# Redesigning a Minibinder for a TonB C-Terminal Domain, Residue by Residue

The target is a TonB C-terminal domain-containing protein from Alistipes.

Target sequence: MKEDLPFVSAETLPRFQGQDLNGFRKWVQERIAPSKIVPGSGIPGRVVVSFVIDTTGRLTQIRILQSPDRSLSDEVVRVLKQSPRWEPGRQFDRKVPVKFCIPVDFRQRQQPTKQDRNRD

Starting binder: MSKDLINLFKIIMRFLLEAFEHLKKEYEKRAKGKSKKEKRKLAKRYMKTGMKPFEAQKNVFMEKVKNE

Structure prediction before any mutation:
Amino acid sequence: MKEDLPFVSAETLPRFQGQDLNGFRKWVQERIAPSKIVPGSGIPGRVVVSFVIDTTGRLTQIRILQSPDRSLSDEVVRVLKQSPRWEPGRQFDRKVPVKFCIPVDFRQRQQPTKQDRNRD
Amino acid sequence: MSKDLINLFKIIMRFLLEAFEHLKKEYEKRAKGKSKKEKRKLAKRYMKTGMKPFEAQKNVFMEKVKNE
Repeated sequence: MKEDLPFVSAETLPRFQGQDLNGFRKWVQERIAPSKIVPGSGIPGRVVVSFVIDTTGRLTQIRILQSPDRSLSDEVVRVLKQSPRWEPGRQFDRKVPVKFCIPVDFRQRQQPTKQDRNRD
Repeated sequence: MSKDLINLFKIIMRFLLEAFEHLKKEYEKRAKGKSKKEKRKLAKRYMKTGMKPFEAQKNVFMEKVKNE
């Protein structure tokens, strides 16, 4: 396996539909099947996944770094494979592959208390 | 009680450390044979690059609250 290591940073990071990595994380969170989301019943469901945005903007090299359960990490993989193309990263005006990692939460039963509703 | 947050921090820190090591090696390769002025400009550029994933990864993993 003789490949250039993916960059973990670049002068211009890959962009997902004009958004940064957190925008992509939200996109993933919105697509997790509702049946996989556990309402605070005791098992914290967080999967940490890494992937590479290659020089053509495709999401590749998906690796599960931490998972409480295989069904949850399989769901993350399923959603990541649905990713449309990204804008690739660049270093010195050259497209480069860039590696990211994100957490995906499967526990969504938290109510933000207090301080909700603050208007301008 | 969960050590979940500590394990997550370790993953992030290892990820960032590898990034800095990789960028440092890339800088050293490109700086070879350059003038002192060019080396300084190049180093500044790589340092700026190295801060980007730290900020992006931090926001995703930390409880960075609001941003308007």

Every structure and every outcome below was computed by a model that judges predicted interfaces; nothing here was measured in a lab.

## A19S

The reference, meaning the best design so far, is for now the starting design. Its A19 sits midway along helix 1, with its small methyl group against the target's V8. What happens when a replacement adds one hydroxyl there?

The A19S mutant is expected to bind about as well as the reference, which stays in place. The model does not settle on a placement for S19, so its new contacts can't be read. Since serine is barely larger than alanine, a small effect is at least plausible.

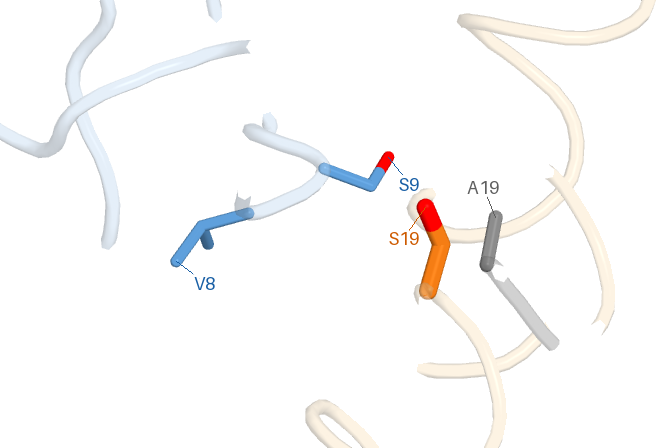
A19S in close-up, with the old side chain in gray, the new one in orange and the target's V8 and S9 in blue. Throughout, dashed lines are the polar contacts of just the one model drawn; a bond that most other predictions lack is treated as absent in the text.

## Y46I

Y46, on helix 2, lays its ring against the target's F92. Does that spot need an aromatic side chain, or will a branched greasy one do?

The Y46I mutant is predicted to match the reference, so the reference keeps its tyrosine. I46 holds no lasting contact with the target. Elsewhere, the binder's Q57 gains a contact with C101, while R45 loses its contact with E11 and T49 loses its backbone hydrogen bond to S9. The gain and the losses may roughly cancel, though the contacts don't settle it.

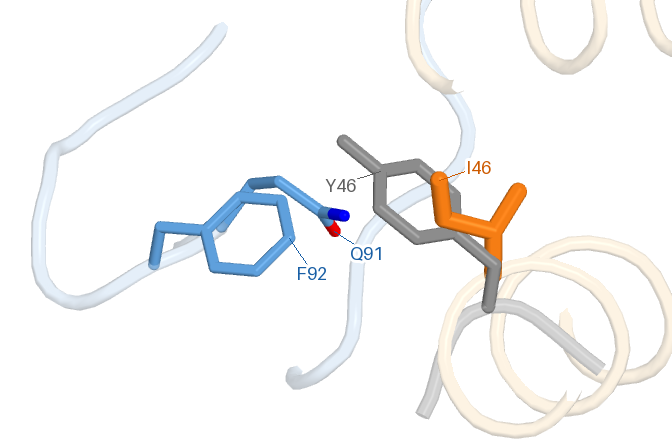
Y46I in close-up, with the target's Q91 and F92.

## K52W

K52, also on helix 2, rests on the target's E11, and its side chain hydrogen-bonds to E11's backbone. Could a large aromatic ring serve better than this long, charged chain?

No difference is expected: the K52W mutant comes out level with the reference, and K52 stays. The model gives no trustworthy position for W52, so the contacts cannot show what, if anything, makes up for the lost hydrogen bond.

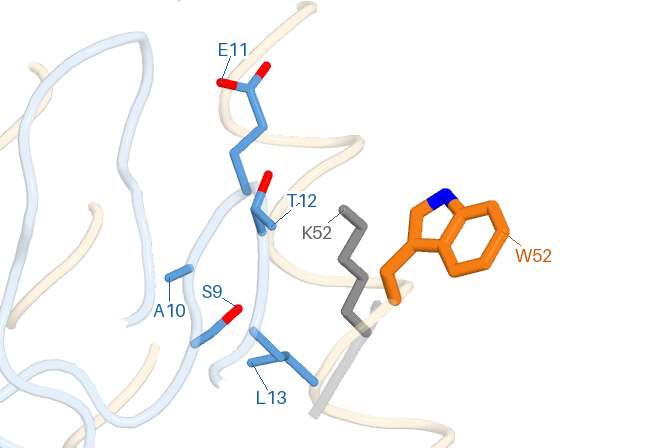
K52W in close-up, with the target's S9, A10, E11, T12 and L13.

## Y46W

Back to Y46 and its contact with the target's F92. If isoleucine gives up the ring, what does a bigger ring do?

The Y46W mutant is also expected to bind about as well as the reference, which again remains unchanged. The placement of W46 is too uncertain to interpret. With a smaller and a larger replacement both predicted to come out even, this position seems tolerant, perhaps because its side chain adds little to predicted binding.

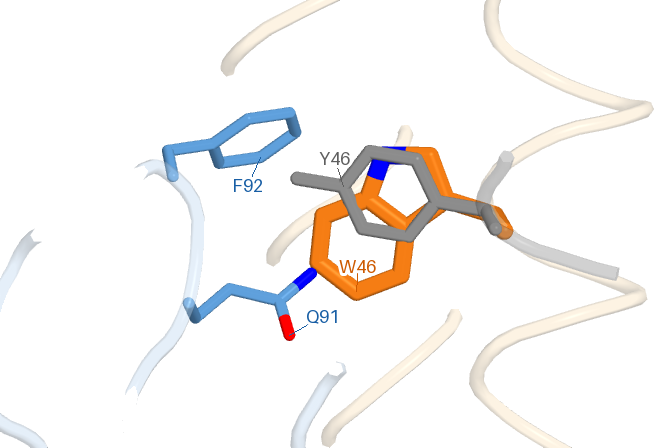
Y46W in close-up, with the target's Q91 and F92.

## K64M

K64 lies near the end of helix 2 and makes no steady contact with the target. What if its charged chain becomes a flexible, greasy one of similar length?

The K64M mutant is expected to be a stronger binder than the reference, and it becomes the new reference. M64 now rests against the target's R25 and P103. The pose shifts elsewhere too: D4 gains a backbone hydrogen bond to R46, L8 reaches P103 and K52 reaches L13, while F15 leaves V8, V60 leaves I102 and F61 leaves C101. A likely reason for the gain is that methionine offers P103 a greasy surface that lysine does not.

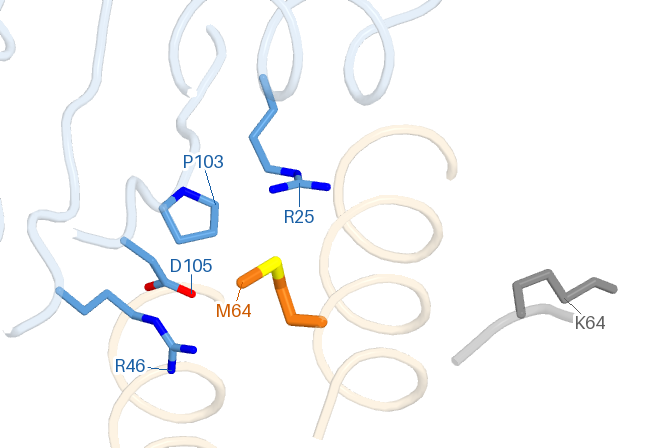
K64M in close-up, with the old binder laid onto the new pose and the target's R25, R46, P103 and D105.

## H22E

In the new reference, H22 on helix 1 touches the target's P6 and V8. Would a negative charge suit this place better than a histidine ring?

This mutant, H22E, is predicted to bind more strongly, and E22 is carried forward. Its side chain forms a salt bridge with the target's K99. In exchange, L42 and Y46 lose their contacts with F92, and R30 no longer sits close to the like charge of R94. The attraction between opposite charges at E22 and K99 is the probable source of the gain.

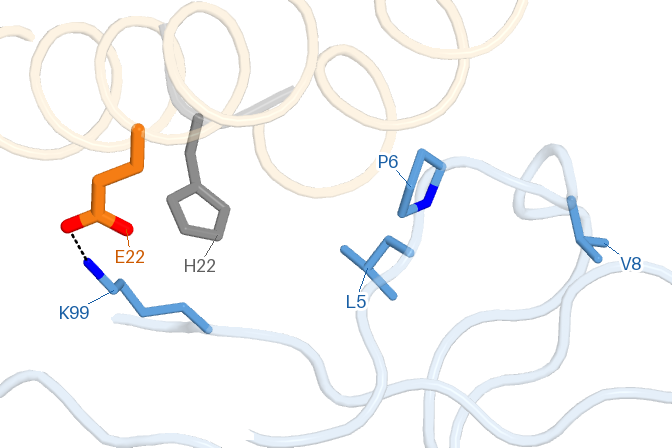
H22E in close-up, with the target's L5, P6, V8 and K99.

## E63D

E63, on helix 2, touches the target's N22 and forms a salt bridge with K26. Aspartate keeps the charge on a shorter chain. Is the charge all that matters?

The E63D mutant is expected to be a weaker binder, so the reference keeps E63. Yet D63 looks busy: it hydrogen-bonds to N22 and forms salt bridges with both R25 and K26. What disappears lies elsewhere, namely D4's salt bridge with R107 and N59's backbone hydrogen bond to N22. Those losses may outweigh the local gains, but that is only an inference.

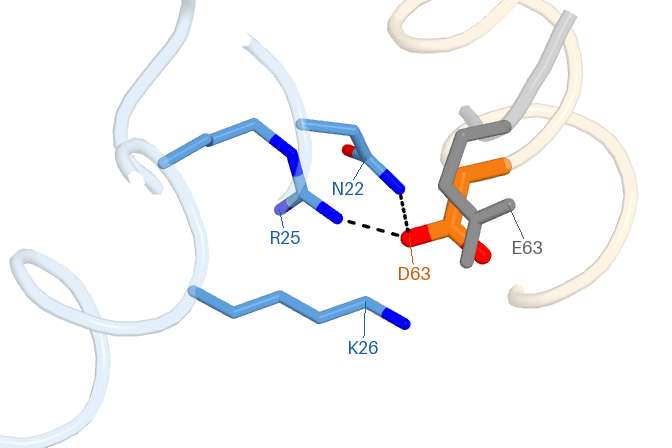
E63D in close-up, with the target's N22, R25 and K26.

## V60I

V60 sits one helical turn before M64 and nestles against the target's L21, N22 and P103. Is there use for one more carbon?

With V60I, predicted binding falls, and valine stays in the reference. I60 keeps all three contacts and adds R25, while L8 gains R46, and R30 and Y46 both gain F92. On the other side, N59 loses its backbone hydrogen bond to N22, and E63 loses its contact with the same residue. The extra bulk probably disturbs the fit around N22.

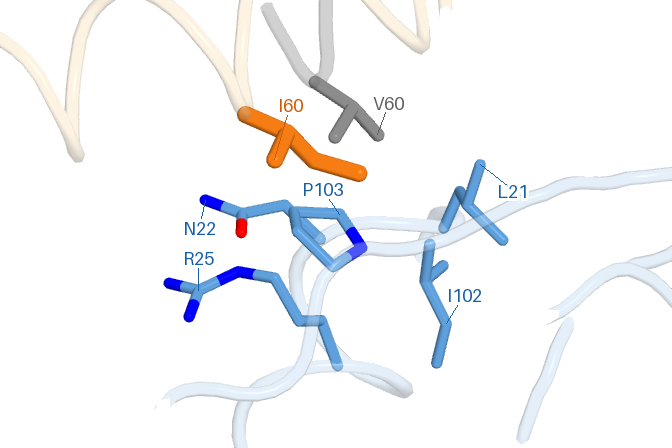
V60I in close-up, with the target's L21, N22, R25, I102 and P103.

## L5D

Near the start of helix 1, L5 only grazes the target's R46. Would an acid, able to pair with that arginine, be a better neighbor?

The L5D mutant is expected to be a weaker binder than the reference, which keeps L5. This is in spite of D5 forming the salt bridge with R46, and of P53 gaining a contact with S9. The listed contacts don't explain the drop. One possibility is that burying a charge here costs more than the pairing returns.

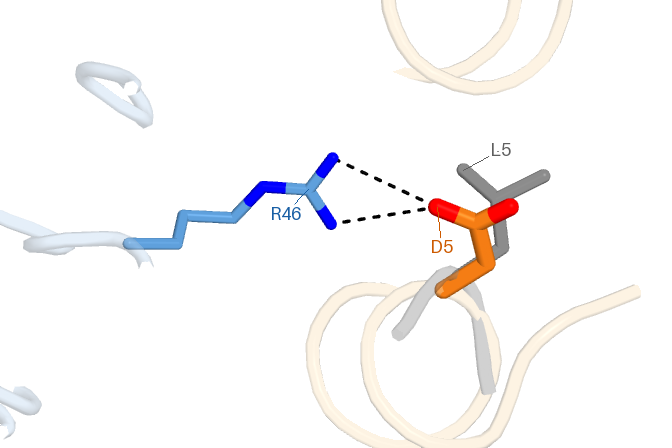
L5D in close-up, with the target's R46.

## L8F

L8, one turn further along helix 1, rests on the target's P103. Can a phenylalanine fill more of the space around it?

Here the predicted loss is large: the L8F mutant is expected to be a far weaker binder, and L8 remains. F8 does touch more, holding P103 and adding V48, and L42, Y46 and T49 gain contacts with F92, F92 and S9. But N59 loses its backbone hydrogen bond to N22, and M64 loses R25. The ring is probably too big to fit without shifting the rest of the binder.

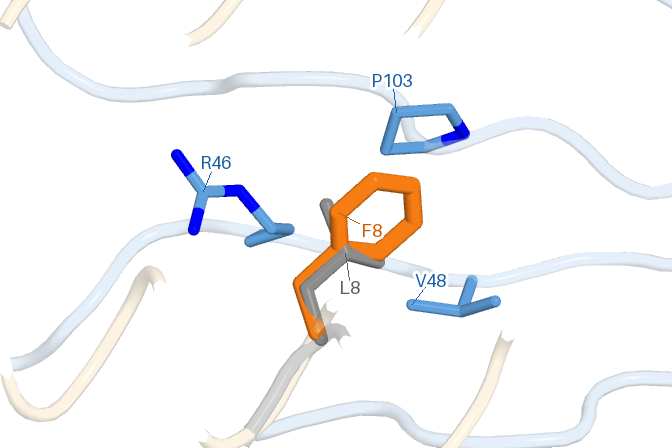
L8F in close-up, with the target's R46, V48 and P103.

## E26V

E26, in the second half of helix 1, has no steady contact with the target. Is there anything to gain from a greasy side chain in its place?

The E26V mutant is predicted to perform about the same, and the reference keeps its glutamate. V26 only brushes the target's F7. Around it, L8 gains R46, Y46 gains F92 and T49 gains S9, while K52 loses E11. With such slight contact at the replacement itself, a small effect makes sense.

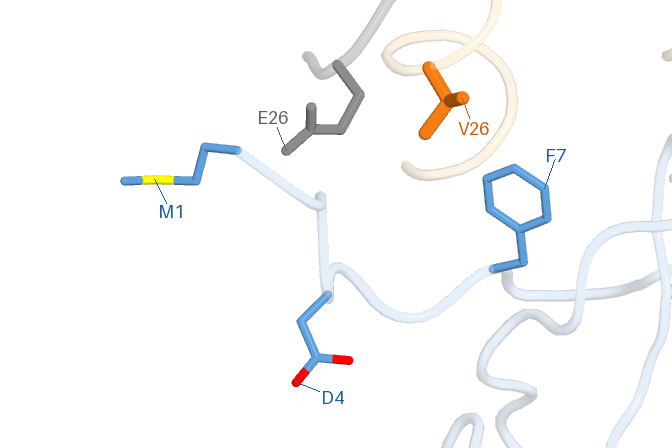
E26V in close-up, with the target's M1, D4 and F7.

## Q57N

Q57, at the middle of the helix 2 interface, uses its side chain to hydrogen-bond to the backbone of the target's C101. Asparagine carries the same amide on a shorter chain. Does it still reach?

The Q57N mutant is expected to be a weaker binder, and Q57 stays. N57 has only slight contact with L21 and C101, and the hydrogen bond is gone. L8 gains R46, and R30 and Y46 gain F92, but N59 loses its backbone hydrogen bond to N22. The shorter side chain most likely falls short of C101.

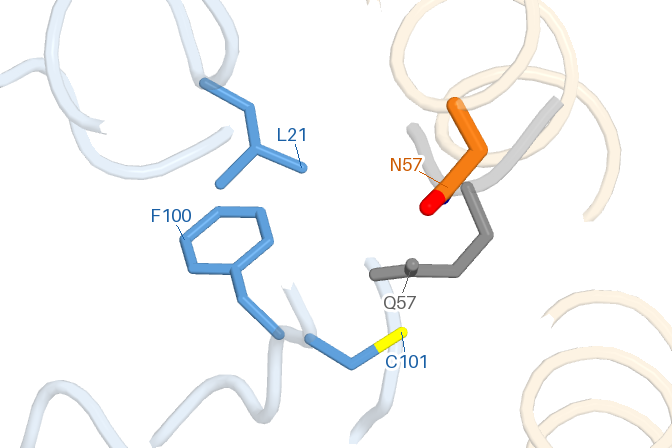
Q57N in close-up, with the target's L21, F100 and C101.

## M64E

M64 sits on the target's R25 and P103. With arginines close by, would a negatively charged side chain do even better?

It is not expected to: the M64E mutant is predicted to be the weaker binder, and methionine is kept. E64 still touches R25 and P103, and it forms salt bridges with R25 and R46, but it also comes near the like charge of D105. L8, R30 and Y46 even gain contacts. Lysine was also predicted to be weaker than methionine here, so the position probably favors an uncharged, greasy side chain beside P103.

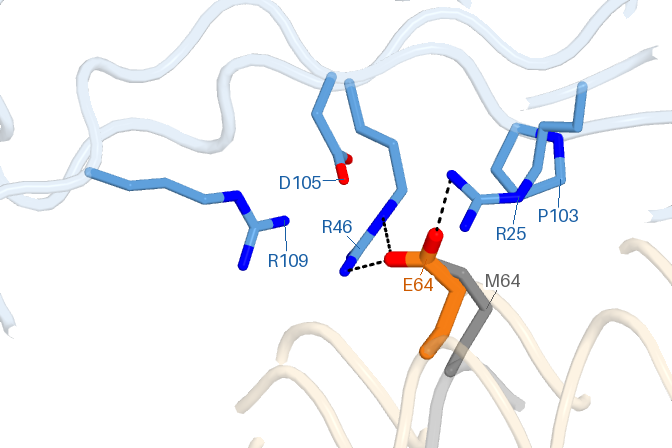
M64E in close-up, with the target's R25, R46, P103, D105 and R109.

## L8I

L8 returns, still resting on the target's P103. Isoleucine is just as greasy and the same size, but branches closer to the backbone. Is that difference enough to matter?

By prediction it is: the L8I mutant is expected to be a weaker binder, though without the large drop seen for phenylalanine, and leucine stays. I8 leaves P103 and touches R46. R30 and Y46 gain F92 and M64 gains R46, but D4 loses both its backbone hydrogen bond to R46 and its salt bridge with R107, and E63 loses its salt bridge with K26. Position 8 seems sensitive to side-chain shape, not just greasiness.

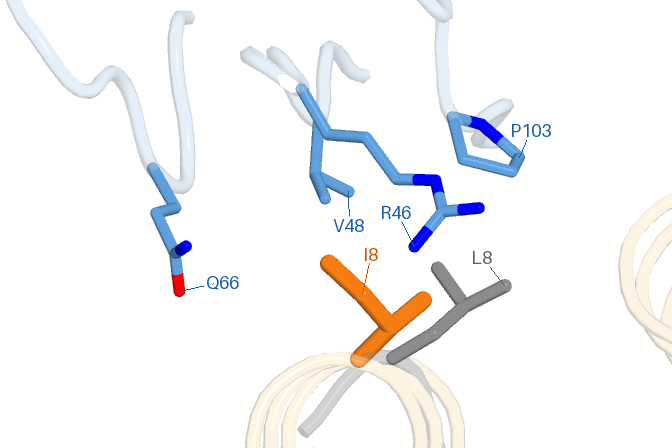
L8I in close-up, with the target's R46, V48, Q66 and P103.

## E68L

E68 is the binder's last residue, in the loose tail after helix 2, and it just skims the target's R46. Does its charge matter, or could a greasy leucine take over?

The E68L mutant is expected to be a weaker binder, and E68 remains. L68 finds no steady contact of its own. D4 gains a salt bridge with R46 and L8 touches R46 as well, yet neither makes up the difference. Losing a negative charge near the target's arginine is a plausible cause.

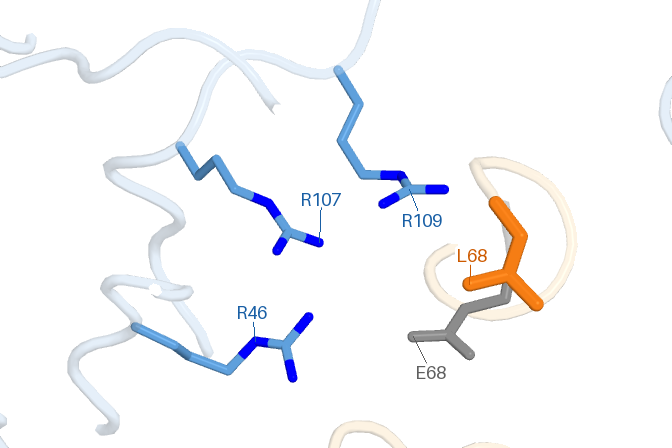
E68L in close-up, with the target's R46, R107 and R109.

## T49A

T49, on helix 2, makes only light contact with the target's L5, S9, A10 and Q91. What follows if its side chain is trimmed to a methyl group?

The T49A mutant is predicted to be a stronger binder and becomes the reference. A49's backbone hydrogen-bonds to S9, and the neighboring P53 now touches S9 too. The smaller side chain may let the helix settle closer to the target at this point.

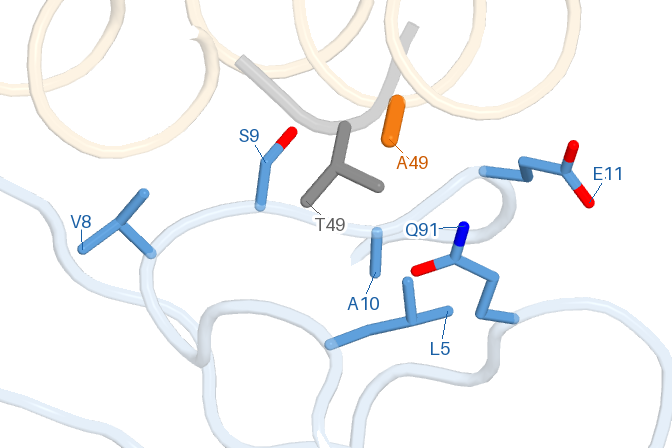
T49A in close-up, with the target's L5, V8, S9, A10, E11 and Q91.

## A56V

A56 on helix 2 lightly touches the target's L13, L21 and F100, all greasy. Is there room for a larger greasy side chain among them?

The A56V mutant is expected to be a weaker binder, so A56 stays. V56 does make firmer contact with all three residues, and K52's side chain gains a hydrogen bond to E11's backbone. Meanwhile P53 loses L13 and V60 loses N22. The added bulk probably pushes neighboring side chains out of place.

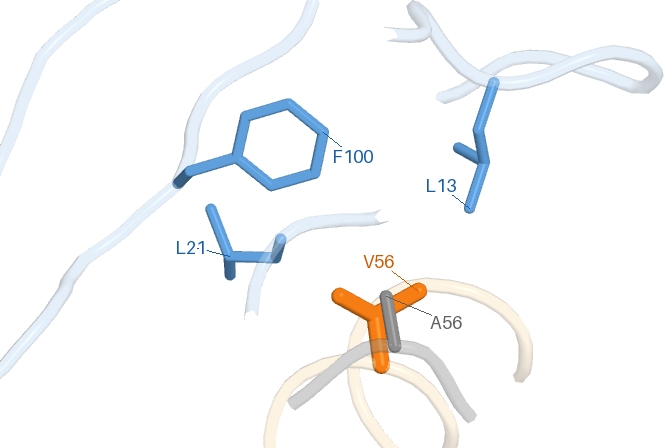
A56V in close-up, with the target's L13, L21 and F100.

## E63D, now with A49

The same replacement as before meets a reference that now carries A49. E63 touches the target's N22 and K26, with a salt bridge to K26. Does the shorter acid fare any differently here?

This time the E63D mutant is expected to bind about as well as the reference, which keeps E63. D63 hydrogen-bonds to N22 and pairs with R25 in place of K26. A56 gains L21, while P53 loses L13 and N59 again loses its backbone hydrogen bond to N22. Why the penalty fades is not clear from the contacts.

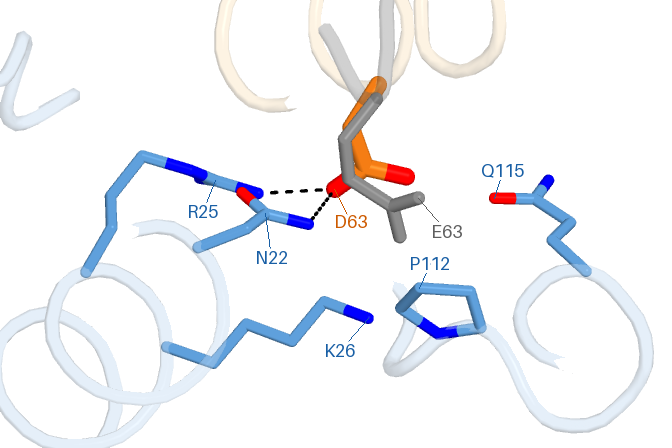
E63D in close-up on the later reference, with the target's N22, R25, K26, P112 and Q115.

## P53H

P53, on helix 2, touches the target's S9 and L13. Proline's side chain cannot hydrogen-bond. What might histidine, both aromatic and polar, do in its place?

The P53H mutant is predicted to be a stronger binder, and it replaces the reference. H53 keeps S9, swaps L13 for F100, and its side chain hydrogen-bonds to the backbone of K99. L42 gains F92, R45 gains E11 and A49 gains A10. Histidine's ability to offer both a ring and a hydrogen bond is the likely advantage.

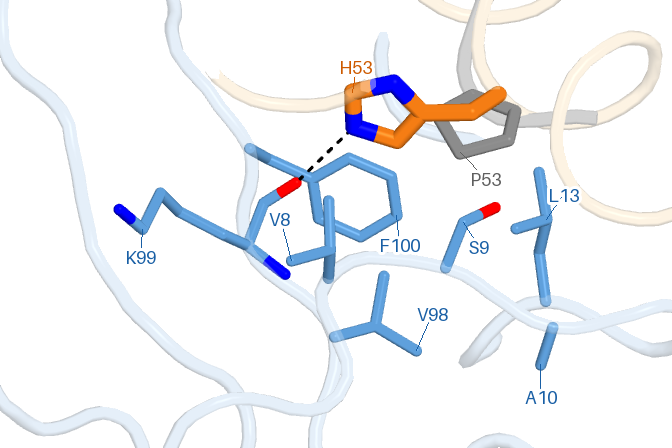
P53H in close-up, with the target's V8, S9, A10, L13, V98, K99 and F100.

## The final design

The overall best is the P53H mutant, which carries K64M, H22E, T49A and P53H together. It is expected to be a far stronger binder than the starting design, and its modelled interface is confident.

Final binder: MSKDLINLFKIIMRFLLEAFEELKKEYEKRAKGKSKKEKRKLAKRYMKAGMKHFEAQKNVFMEMVKNE

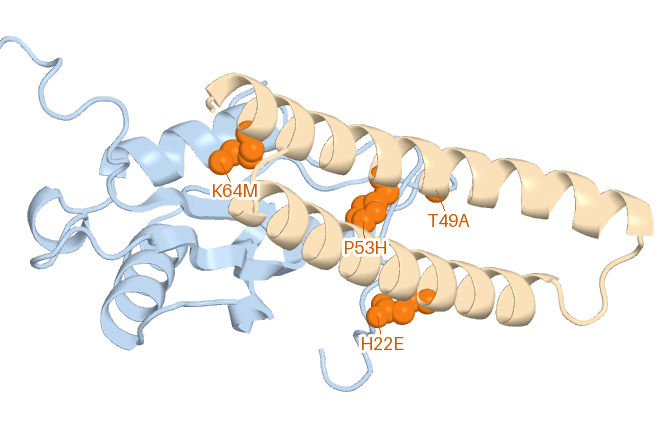
The whole final complex, with the target in pale blue, the binder in pale orange and the side chains that differ from the start as orange spheres.

## What this target wants from a binder

The predictions favor two helices that combine close-fitting greasy contacts with a few well-aimed polar ones. Around the target's P103, they favor leucine at 8, valine at 60 and methionine at 64. Changing the shape at 8, adding bulk at 60 or placing a charge at 64 is predicted to cost binding. L5 is also best left greasy, judging by the one replacement tried.

Along the middle of helix 2, the predictions favor small side chains at 49 and 56, where the helix runs close to the target. Beside them, Q57 has the length to reach C101's backbone, and H53 reaches K99's.

Charge helps in some places only. Glutamate at 22 suits K99, and the one at 68 seems worth keeping near R46. But new salt bridges to R46 from positions 5 and 64 came with weaker predicted binding, so a charge pair is no guarantee. At 63, glutamate is the safer acid, though aspartate was predicted to be worse in one background and equal in another.

Positions 19, 26, 46 and 52 look tolerant of the replacements tried, so they are less promising places to seek gains. F15 and I11 make broad contacts in the final model, but neither was varied, so their importance remains untested.

What to avoid, then, is extra bulk where the fit is already close, shortened side chains that must reach a hydrogen bond, and charge placed on a greasy contact. More contacts did not reliably mean stronger predicted binding: the phenylalanine at 8 touched more of the target than leucine did, and was expected to bind far more weakly.